The target is a pentapeptide repeat-containing protein from Clostridioides mangenotii.

Target sequence: MVKLINIDKPKISEVLTEIENIYDQLVIDNKIECSLVEDKIIEGLDNLKLSFDSCIFKNVVFIDCDLKKLDLLDVVFENCDFSNCIFSDSSIYRVEFKNCKLLGTRFDDSFFKNVVFENSMARFSNFSYSKFSGLNLIQSDFSEAIFQEVKNEKFALDQVELNRAIFTGTKLKNLDLSSSNAEDMEVRIEDIRGVKCSVAQALDFTKLMGIKIK

Starting minibinder sequence: MTEEEIREVLEMADDLELEGKSIDEAFEIVYRYFEEKKGRPLTDEEYYQLYRVFAVRWYGVRRKLEE

Structure prediction before any mutation:
């Protein structure tokens, strides 16, 4: 069993306002709080420094959204689609992504604390230069995703697809890959010190030393 | 992607970073270059593979500049 990071769950208000048109609320101060957004298609949202606080998004599709410097605090995304969306330079604190599609989604230069991605499809996603201070990836597909130059303080995986994912420049100390598919994962030899893996995975890593397996 | 296409992407990424482009501006230029060469919009798979090669180099240049 791979041990997960102990994280705090989102603290969602007991009373939530149902939102019909998210753009109406953004006119005033770039903030959505204590709200439920359900069964919506949100297109072309490009507000800088937008803030979501104590919100639930269910069955929401985000199309062509560029939300740099997004501030997420106490948010649940359930069955949402963020494919190709941009959340660069964002702060993500006590957030859940459950059953989400994040194909090609960009989270570069972002901060993650008390966050979980569960049952999600995130091929080609980008987390470069992010900091993981409490992140769990669970039963999700991050194949071909980019985790280059991540500051890894608290990060765990359980049953994750990481085929051909890129971890160059990210220290993997204490990360347990044994329940996950790490085939063809790109790493630098200096960054795998202290990684936990299966015997088969360890054999794959010997190639970094120029060892040829026959 | 061919080795020549990869080399082109890497060179473009280096040049555009030195020109002071944002990553978004730079990748738009790279995408349009390859779109024009192919004479059609890139498929989703082609787009994601192109971005992946570009982004890995872009952040590699950023590290060198910070040193």
């Amino acid at each position: 069993m791979v041990k997960l990071i102990n994280i705090d769950k989102p603290k969602i208000s007991e009373v939530l306002t149902e939102i019909e048109n998210i753009y109406d609320q953004l006119v005033i101060d770039n903030k959505i709080e204590c709200s439920l957004v359900e069964d919506k298609i949100i297109e072309g949202l490009d507000n800088l420094k937008l803030s979501f606080d104590s919100c639930i998004f269910k069955n929401v599709v985000f199309i062509d959204c560029d939300l740099k410097k997004l501030d997420l605090l106490d948010v649940v995304f359930e069955n949402c689609d963020f494919s190709n969306c941009i959340f660069s330079d964002s702060s993500i604190y006590r957030v859940e992504f459950k059953n989400c599609k994040l194909l090609g989604t960009r989270f570069d230069d972002s901060f993650f604390k008390n966050v979980v991605f569960e049952n999600s499809m995130a091929r080609f996603s980008n987390f470069s230069y992010s900091k993981f201070s409490g992140l769990n990836l669970i039963q999700s597909d991050f194949s071909e995703a980019i985790f280059q130059e991540v500051k890894n303080e608290k990060f765990a995986l359980d049953q994750v697809e990481l085929n051909r994912a890129i971890f160059t420049g990210t220290k993997l100390k204490n990360l347990d890959l044994s329940s996950s598919n790490a085939e063809d994962m790109e790493v630098r030899i200096e960054d795998i010190r202290g990684v936990k893996c299966s015997v088969a995975q360890a054999l794959d890593f010997t190639k970094l030393m120029g060892i040829k397996i026959k | 992607m061919t080795e020549e296409e990869i080399r082109e992407v890497l060179e473009m990424a280096d040049d555009l970073e030195l020109e002071g482009k944002s990553i978004d501006e730079a990748f738009e230029i790279v995408y349009r270059y390859f779109e024009e060469k192919k004479g059609r919009p890139l498929t989703d798979e082609e787009y994601y593979q192109l971005y992946r090669v570009f982004a890995v180099r872009w952040y590699g240049v950023r590290r060198k500049l910070e040193e």

Every structure described here, like every gain, loss or lack of change, is computed rather than measured.

The first variant changes binder Tyr48 to Ile, Arg52 to Phe and Arg62 to Leu, all on helix 3, and the predicted effect is negative. In the starting design, Tyr48 hydrogen-bonds to target Asn84, Arg52 to the backbone of target Glu144 and Arg164, and Arg62 forms a salt bridge with target Asp109. The variant has no reliable pose, but its nonpolar side chains cannot supply these bonds, which may explain the loss.

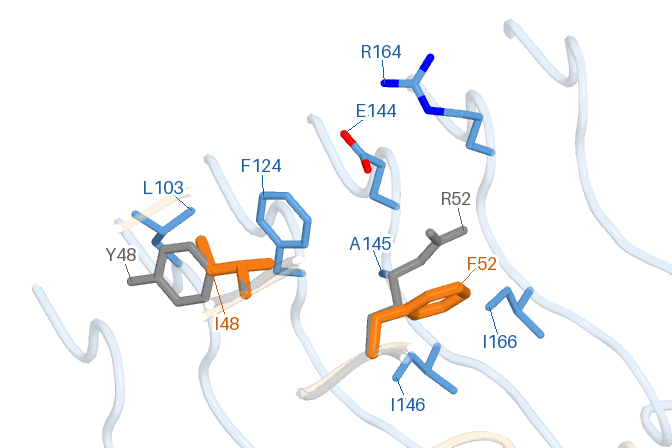
Arg52 to Phe and Tyr48 to Ile, overlaid on the starting pose near target Leu103, Phe124 and Glu144, with old side chains gray, new ones orange and target residues blue. Each close-up shows one of several predicted models, with close polar atoms joined by dashes; the text counts only contacts that most of the models share.

Changing binder Tyr59 to Asp and Arg63 to Pro is predicted to weaken binding. Tyr59 originally hydrogen-bonds to target Asp108, and Arg63 pairs with target Glu149. The new contacts are uncertain, but aspartate would face a like charge, while proline removes the positive charge and may distort helix 3.

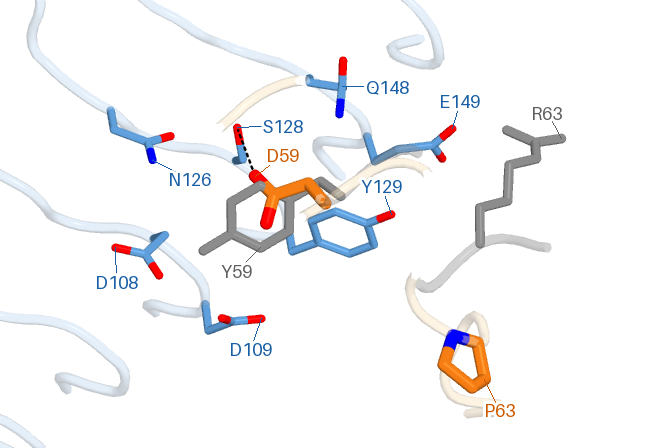
Tyr59 to Asp and Arg63 to Pro, with target Asp108, Tyr129 and Glu149.

A variant with binder Arg52 to Lys and Tyr59 to Gln is disfavored by the calculation. Arg52 lies against target Phe124, Ile146 and Ile166, and Tyr59 against target Ser128 and Tyr129. The smaller replacements might cover these surfaces less well, though no dependable pose confirms this.

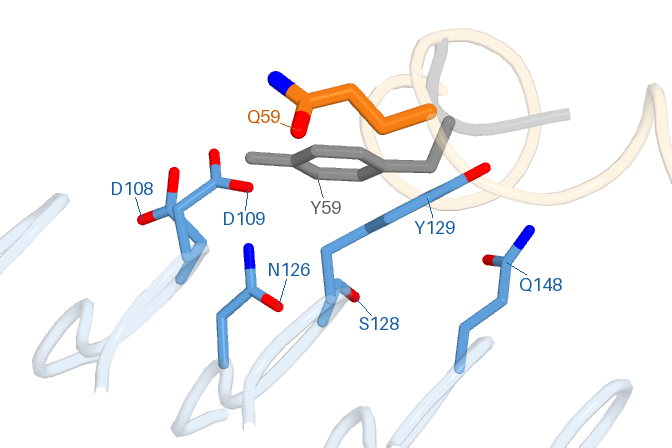
Tyr59 to Gln, overlaid on the starting pose beside target Asp108, Ser128 and Tyr129.

Combining binder Arg52 to Leu with Glu66 to Lys is predicted to be harmful. Leucine cannot reproduce the arginine's hydrogen bonds to the target backbone, whereas Glu66 only grazes target Tyr129. Position 52 is thus the likelier cause, although the variant's placement is unresolved.

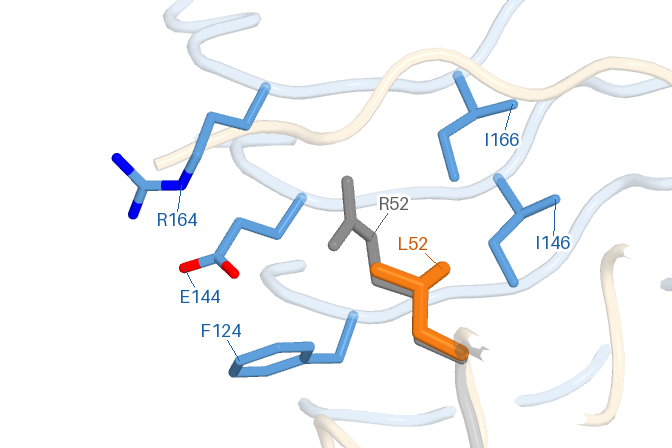
Arg52 to Leu, superposed on the starting pose near target Phe124, Glu144 and Arg164.

For binder Arg52 to Tyr with Glu66 to Val, the predicted effect is negative. No trustworthy pose emerges. A ring might suit the hydrophobic target residues around position 52, but tyrosine, like phenylalanine and leucine, gives up a positive charge beside target Glu144, which may matter more.

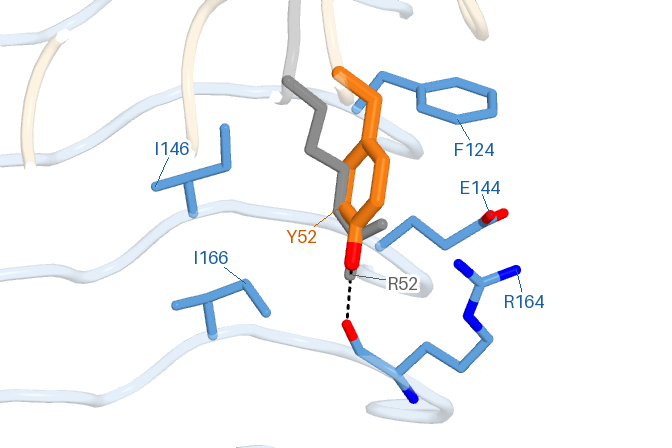
Arg52 to Tyr, with target Phe124, Glu144, Ile146 and Ile166.

The next variant takes binder Ile23 to Lys and Arg52 to Lys, and is predicted to weaken binding. Ile23, on helix 2, lightly contacts target Arg106, so a lysine there could be repelled. Without a settled pose, that possibility cannot be separated from the change at position 52.

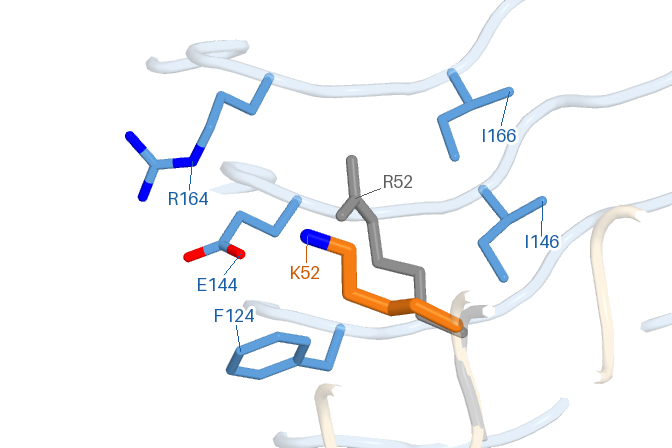
Arg52 to Lys, overlaid on the starting pose near target Glu144, Ile146 and Arg164.

The calculation disfavors binder Tyr48 to Leu together with Ala55 to Glu. Leucine cannot keep the hydrogen bond to target Asn84, and glutamate brings bulk and charge to a spot where alanine just reaches target Asn126, Ile146 and Gln148. Either could be responsible, and the new geometry is uncertain.

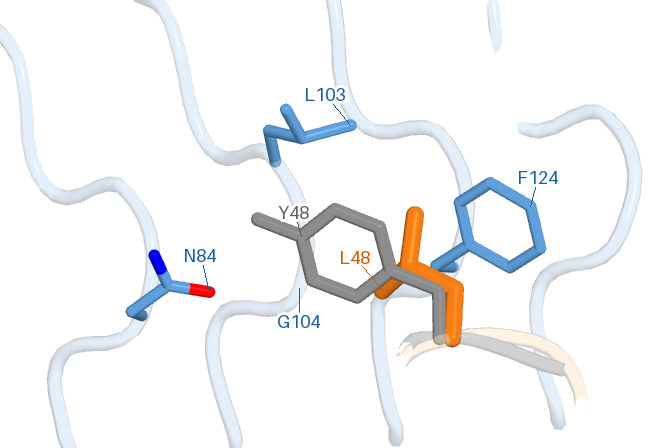
Tyr48 to Leu, placed on the starting pose among target Asn84, Leu103, Gly104 and Phe124.

Pairing binder Arg52 to Lys with Gly60 to Ser is predicted to strengthen binding, and this variant becomes the current lead. Lys52 loses contact with target Phe124 but keeps the hydrogen bond to the backbone of target Arg164 and forms a salt bridge with target Glu144. Ser60 hydrogen-bonds to target Gln148, which glycine scarcely reaches. Both new interactions plausibly help. Since Lys52 also appears in two disfavored variants, its companion replacement seems to decide the outcome.

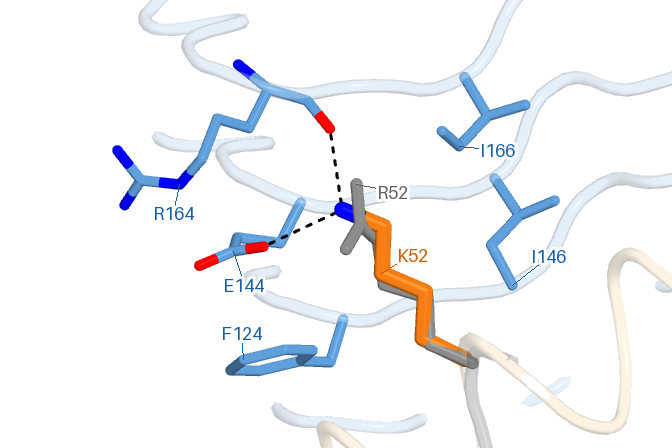
Arg52 to Lys, with target Phe124, Glu144, Ile146, Arg164 and Ile166.

On this lead, binder Tyr48 to Leu, Tyr51 to Ser and Arg63 to Lys have a strongly negative predicted effect. In the lead, Tyr51 rests against target Arg106 and hydrogen-bonds to target Asn126, while Arg63 pairs with target Glu149. The variant cannot be placed reliably, but serine is probably too short to stand in for tyrosine, and lysine keeps the charge with a different reach.

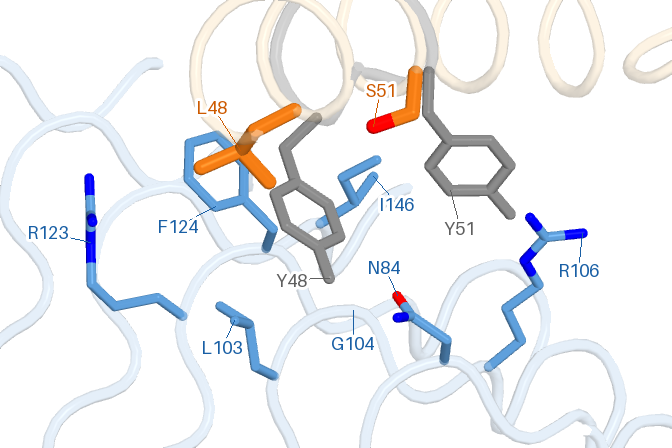
Tyr48 to Leu and Tyr51 to Ser, overlaid on the lead's pose near target Asn84, Arg106 and Phe124.

A variant limited to binder Tyr51 to Ser and Arg63 to Lys is predicted to be very harmful. Its pose is likewise undetermined. The large loss therefore does not require Leu48, and may reflect disturbed contacts with target Arg106 and Asn126, with target Glu149, or both.

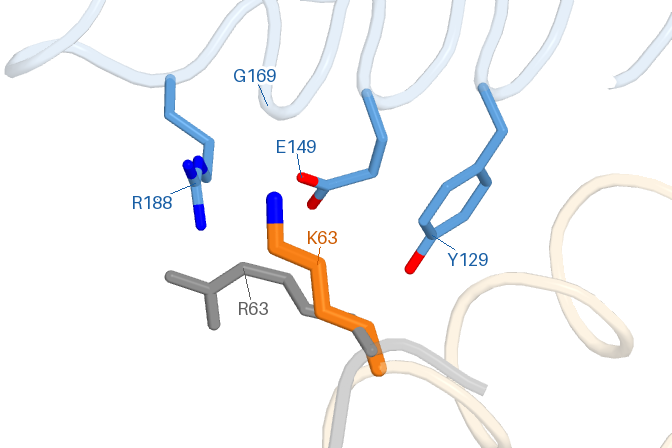
Arg63 to Lys, superposed on the lead's pose beside target Tyr129, Glu149 and Arg188.

Binder Tyr48 to Leu with Tyr59 to Ile is strongly favored by the calculation, and both replacements join the current lead. Leu48 gives up the hydrogen bond to target Asn84 but stays against target Leu103 and Phe124. Ile59 gives up the bond to target Asp108 and nestles against target Ser128, Tyr129 and Gln148. Elsewhere, binder Glu66 meets target Tyr129 and binder Glu45 escapes the like charge of target Glu144, although binder Gln49 loses its bond to that glutamate and binder Val56 leaves target Ile166. Compact aliphatic side chains may seat the helix better, but the credit belongs to the pair.

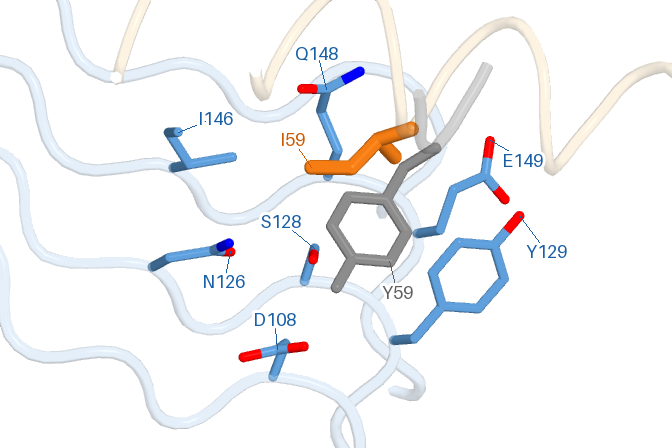
Tyr59 to Ile, with target Asp108, Ser128, Tyr129 and Gln148.

Taking binder Leu48 to Tyr and Ile59 to Phe is predicted to weaken binding greatly. Tyr48 recovers its hydrogen bond to target Asn84, and Phe59 contacts target Asp108 in place of Gln148, while binder Glu45 again approaches target Glu144. That repulsion accompanies the aromatic pair, suggesting that two rings hold the helix in a poorer position despite the extra bonding.

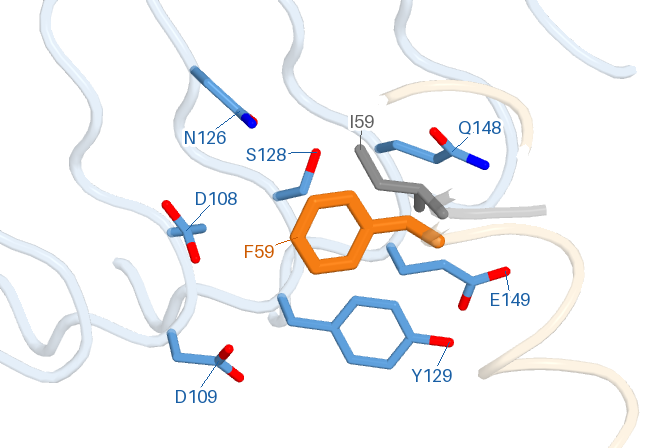
Ile59 to Phe, with target Asp108, Ser128, Tyr129 and Gln148.

With binder Glu45 to Tyr and Tyr51 to Phe, the predicted effect is sharply negative. No reliable pose is available, but the first replacement removes the charge that pairs with target Arg123, and the second removes the hydroxyl that can bond to target Asn126. Either loss could account for the result.

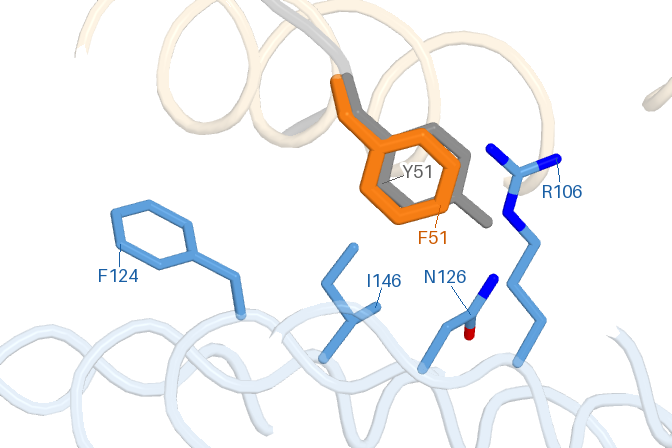
Tyr51 to Phe, overlaid on the lead's pose near target Arg106 and Asn126.

Changing binder Leu10 to Gln, Glu11 to Arg and Glu67 to Gln is predicted to be helpful, and all three are carried into the current lead. Positions 10 and 11 lie on helix 1 and position 67 at the chain's end, and none contacts the target consistently before or after. The only interface change noted is that binder Glu66 leaves target Tyr129, so the contacts do not explain the gain.

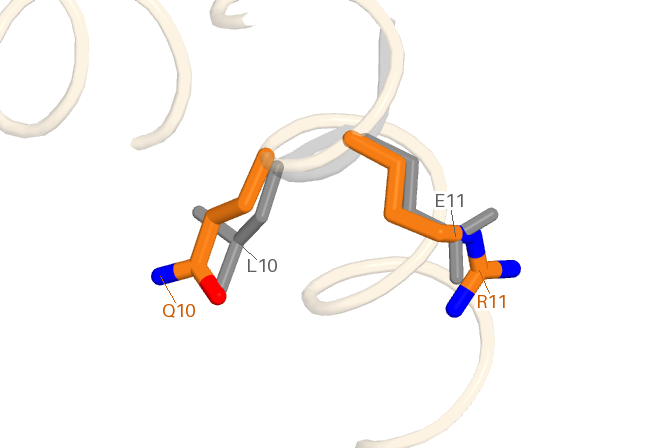
Leu10 to Gln and Glu11 to Arg, with no target residue near enough to be drawn.

A variant carrying binder Ile23 to Val, Tyr47 to Asn and Ala55 to Met is heavily disfavored by the calculation. Tyr47 lies against target Asn84 and hydrogen-bonds to target Arg106, whereas Asn47 and Val23 make no lasting target contact and Met55 only skims the surface. Binder Tyr51 gains a bond to target Arg106 and binder Val56 reaches target Ile166, but binder Ile59, Arg62 and Arg63 lose interactions with target Ser128, Asp109 and Tyr129, respectively. The far end of helix 3 appears to loosen.

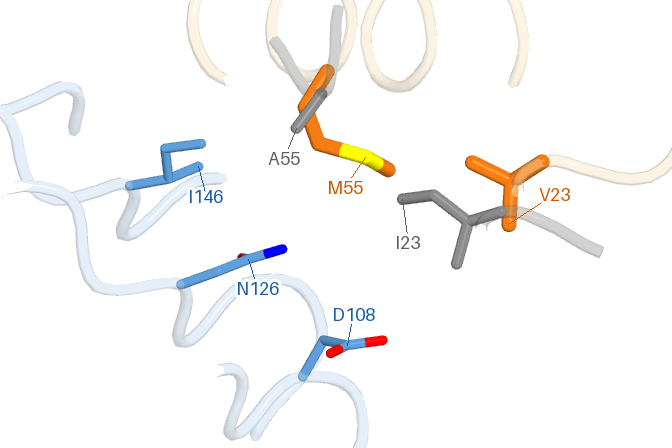
Ala55 to Met and Ile23 to Val, with target Asp108, Asn126 and Ile146.

Binder Asp14 to Arg with Ala55 to Met is predicted to weaken binding substantially. Position 14, on helix 1, has no stable target contact in either form, and methionine adds little. Binder Val56 again reaches target Ile166, while binder Tyr47, Ser60 and Arg62 lose interactions with target Asn84, Gln148 and Asp109, respectively. Both Met55 variants break the same salt bridge, which suggests that bulk here shifts the helix, though neither tests it alone.

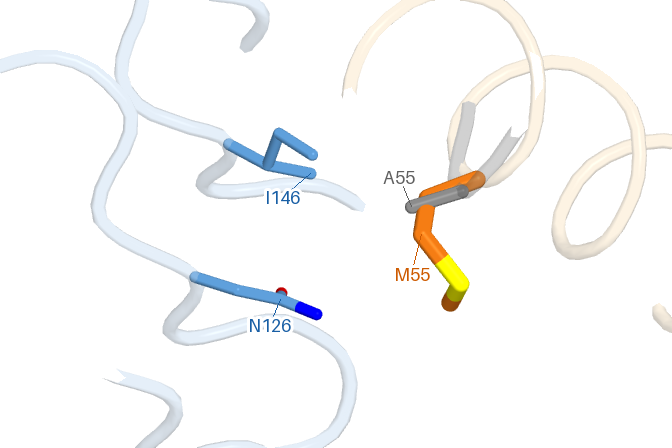
Ala55 to Met, with target Asn126 and Ile146.

The best design overall carries Leu10 to Gln, Glu11 to Arg, Tyr48 to Leu, Arg52 to Lys, Tyr59 to Ile, Gly60 to Ser and Glu67 to Gln. The calculation strongly favors it over the starting design and models its interface with confidence.

Final sequence: MTEEEIREVQRMADDLELEGKSIDEAFEIVYRYFEEKKGRPLTDEEYLQLYKVFAVRWISVRRKLEQ

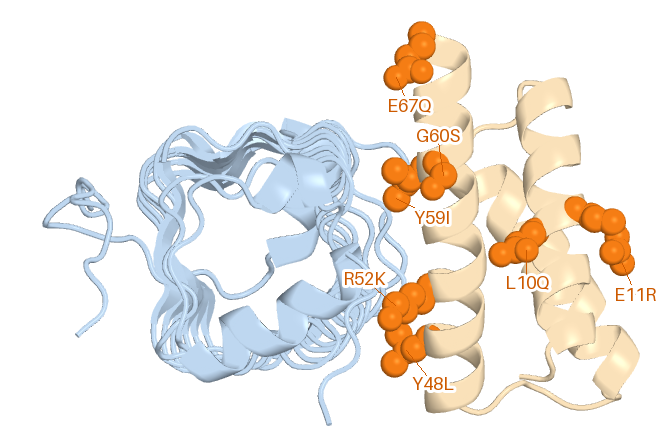
The whole final complex, with the target pale blue, the binder pale orange and the side chains that differ from the start as orange spheres.

The predictions favor a binder that lays helix 3 across the target's loops, with compact aliphatic side chains at binder positions 48 and 59 taken together: leucine against target Phe124, and isoleucine against target Ser128, Tyr129 and Gln148. They also favor binder Lys52 beside target Glu144 in combination with binder Ser60, which bonds to target Gln148. The preferred design keeps tyrosines at 47 and 51 for hydrogen bonds to target Arg106 and Asn126. It also keeps salt bridges from binder Asp24 to target Lys68 and Arg106, and from binder Glu45, Arg62 and Arg63 to target Arg123, Asp109 and Glu149, respectively.

The disfavored binders include those with an uncharged residue at 52, aromatic rings at both 48 and 59, aspartate or glutamine at 59, a larger residue in place of Ala55, or a replacement of Ile23, Glu45, Tyr47, Tyr51, Arg62 or Arg63. Because each variant changes several residues, these predicted preferences are firmer for the combinations than for any single position.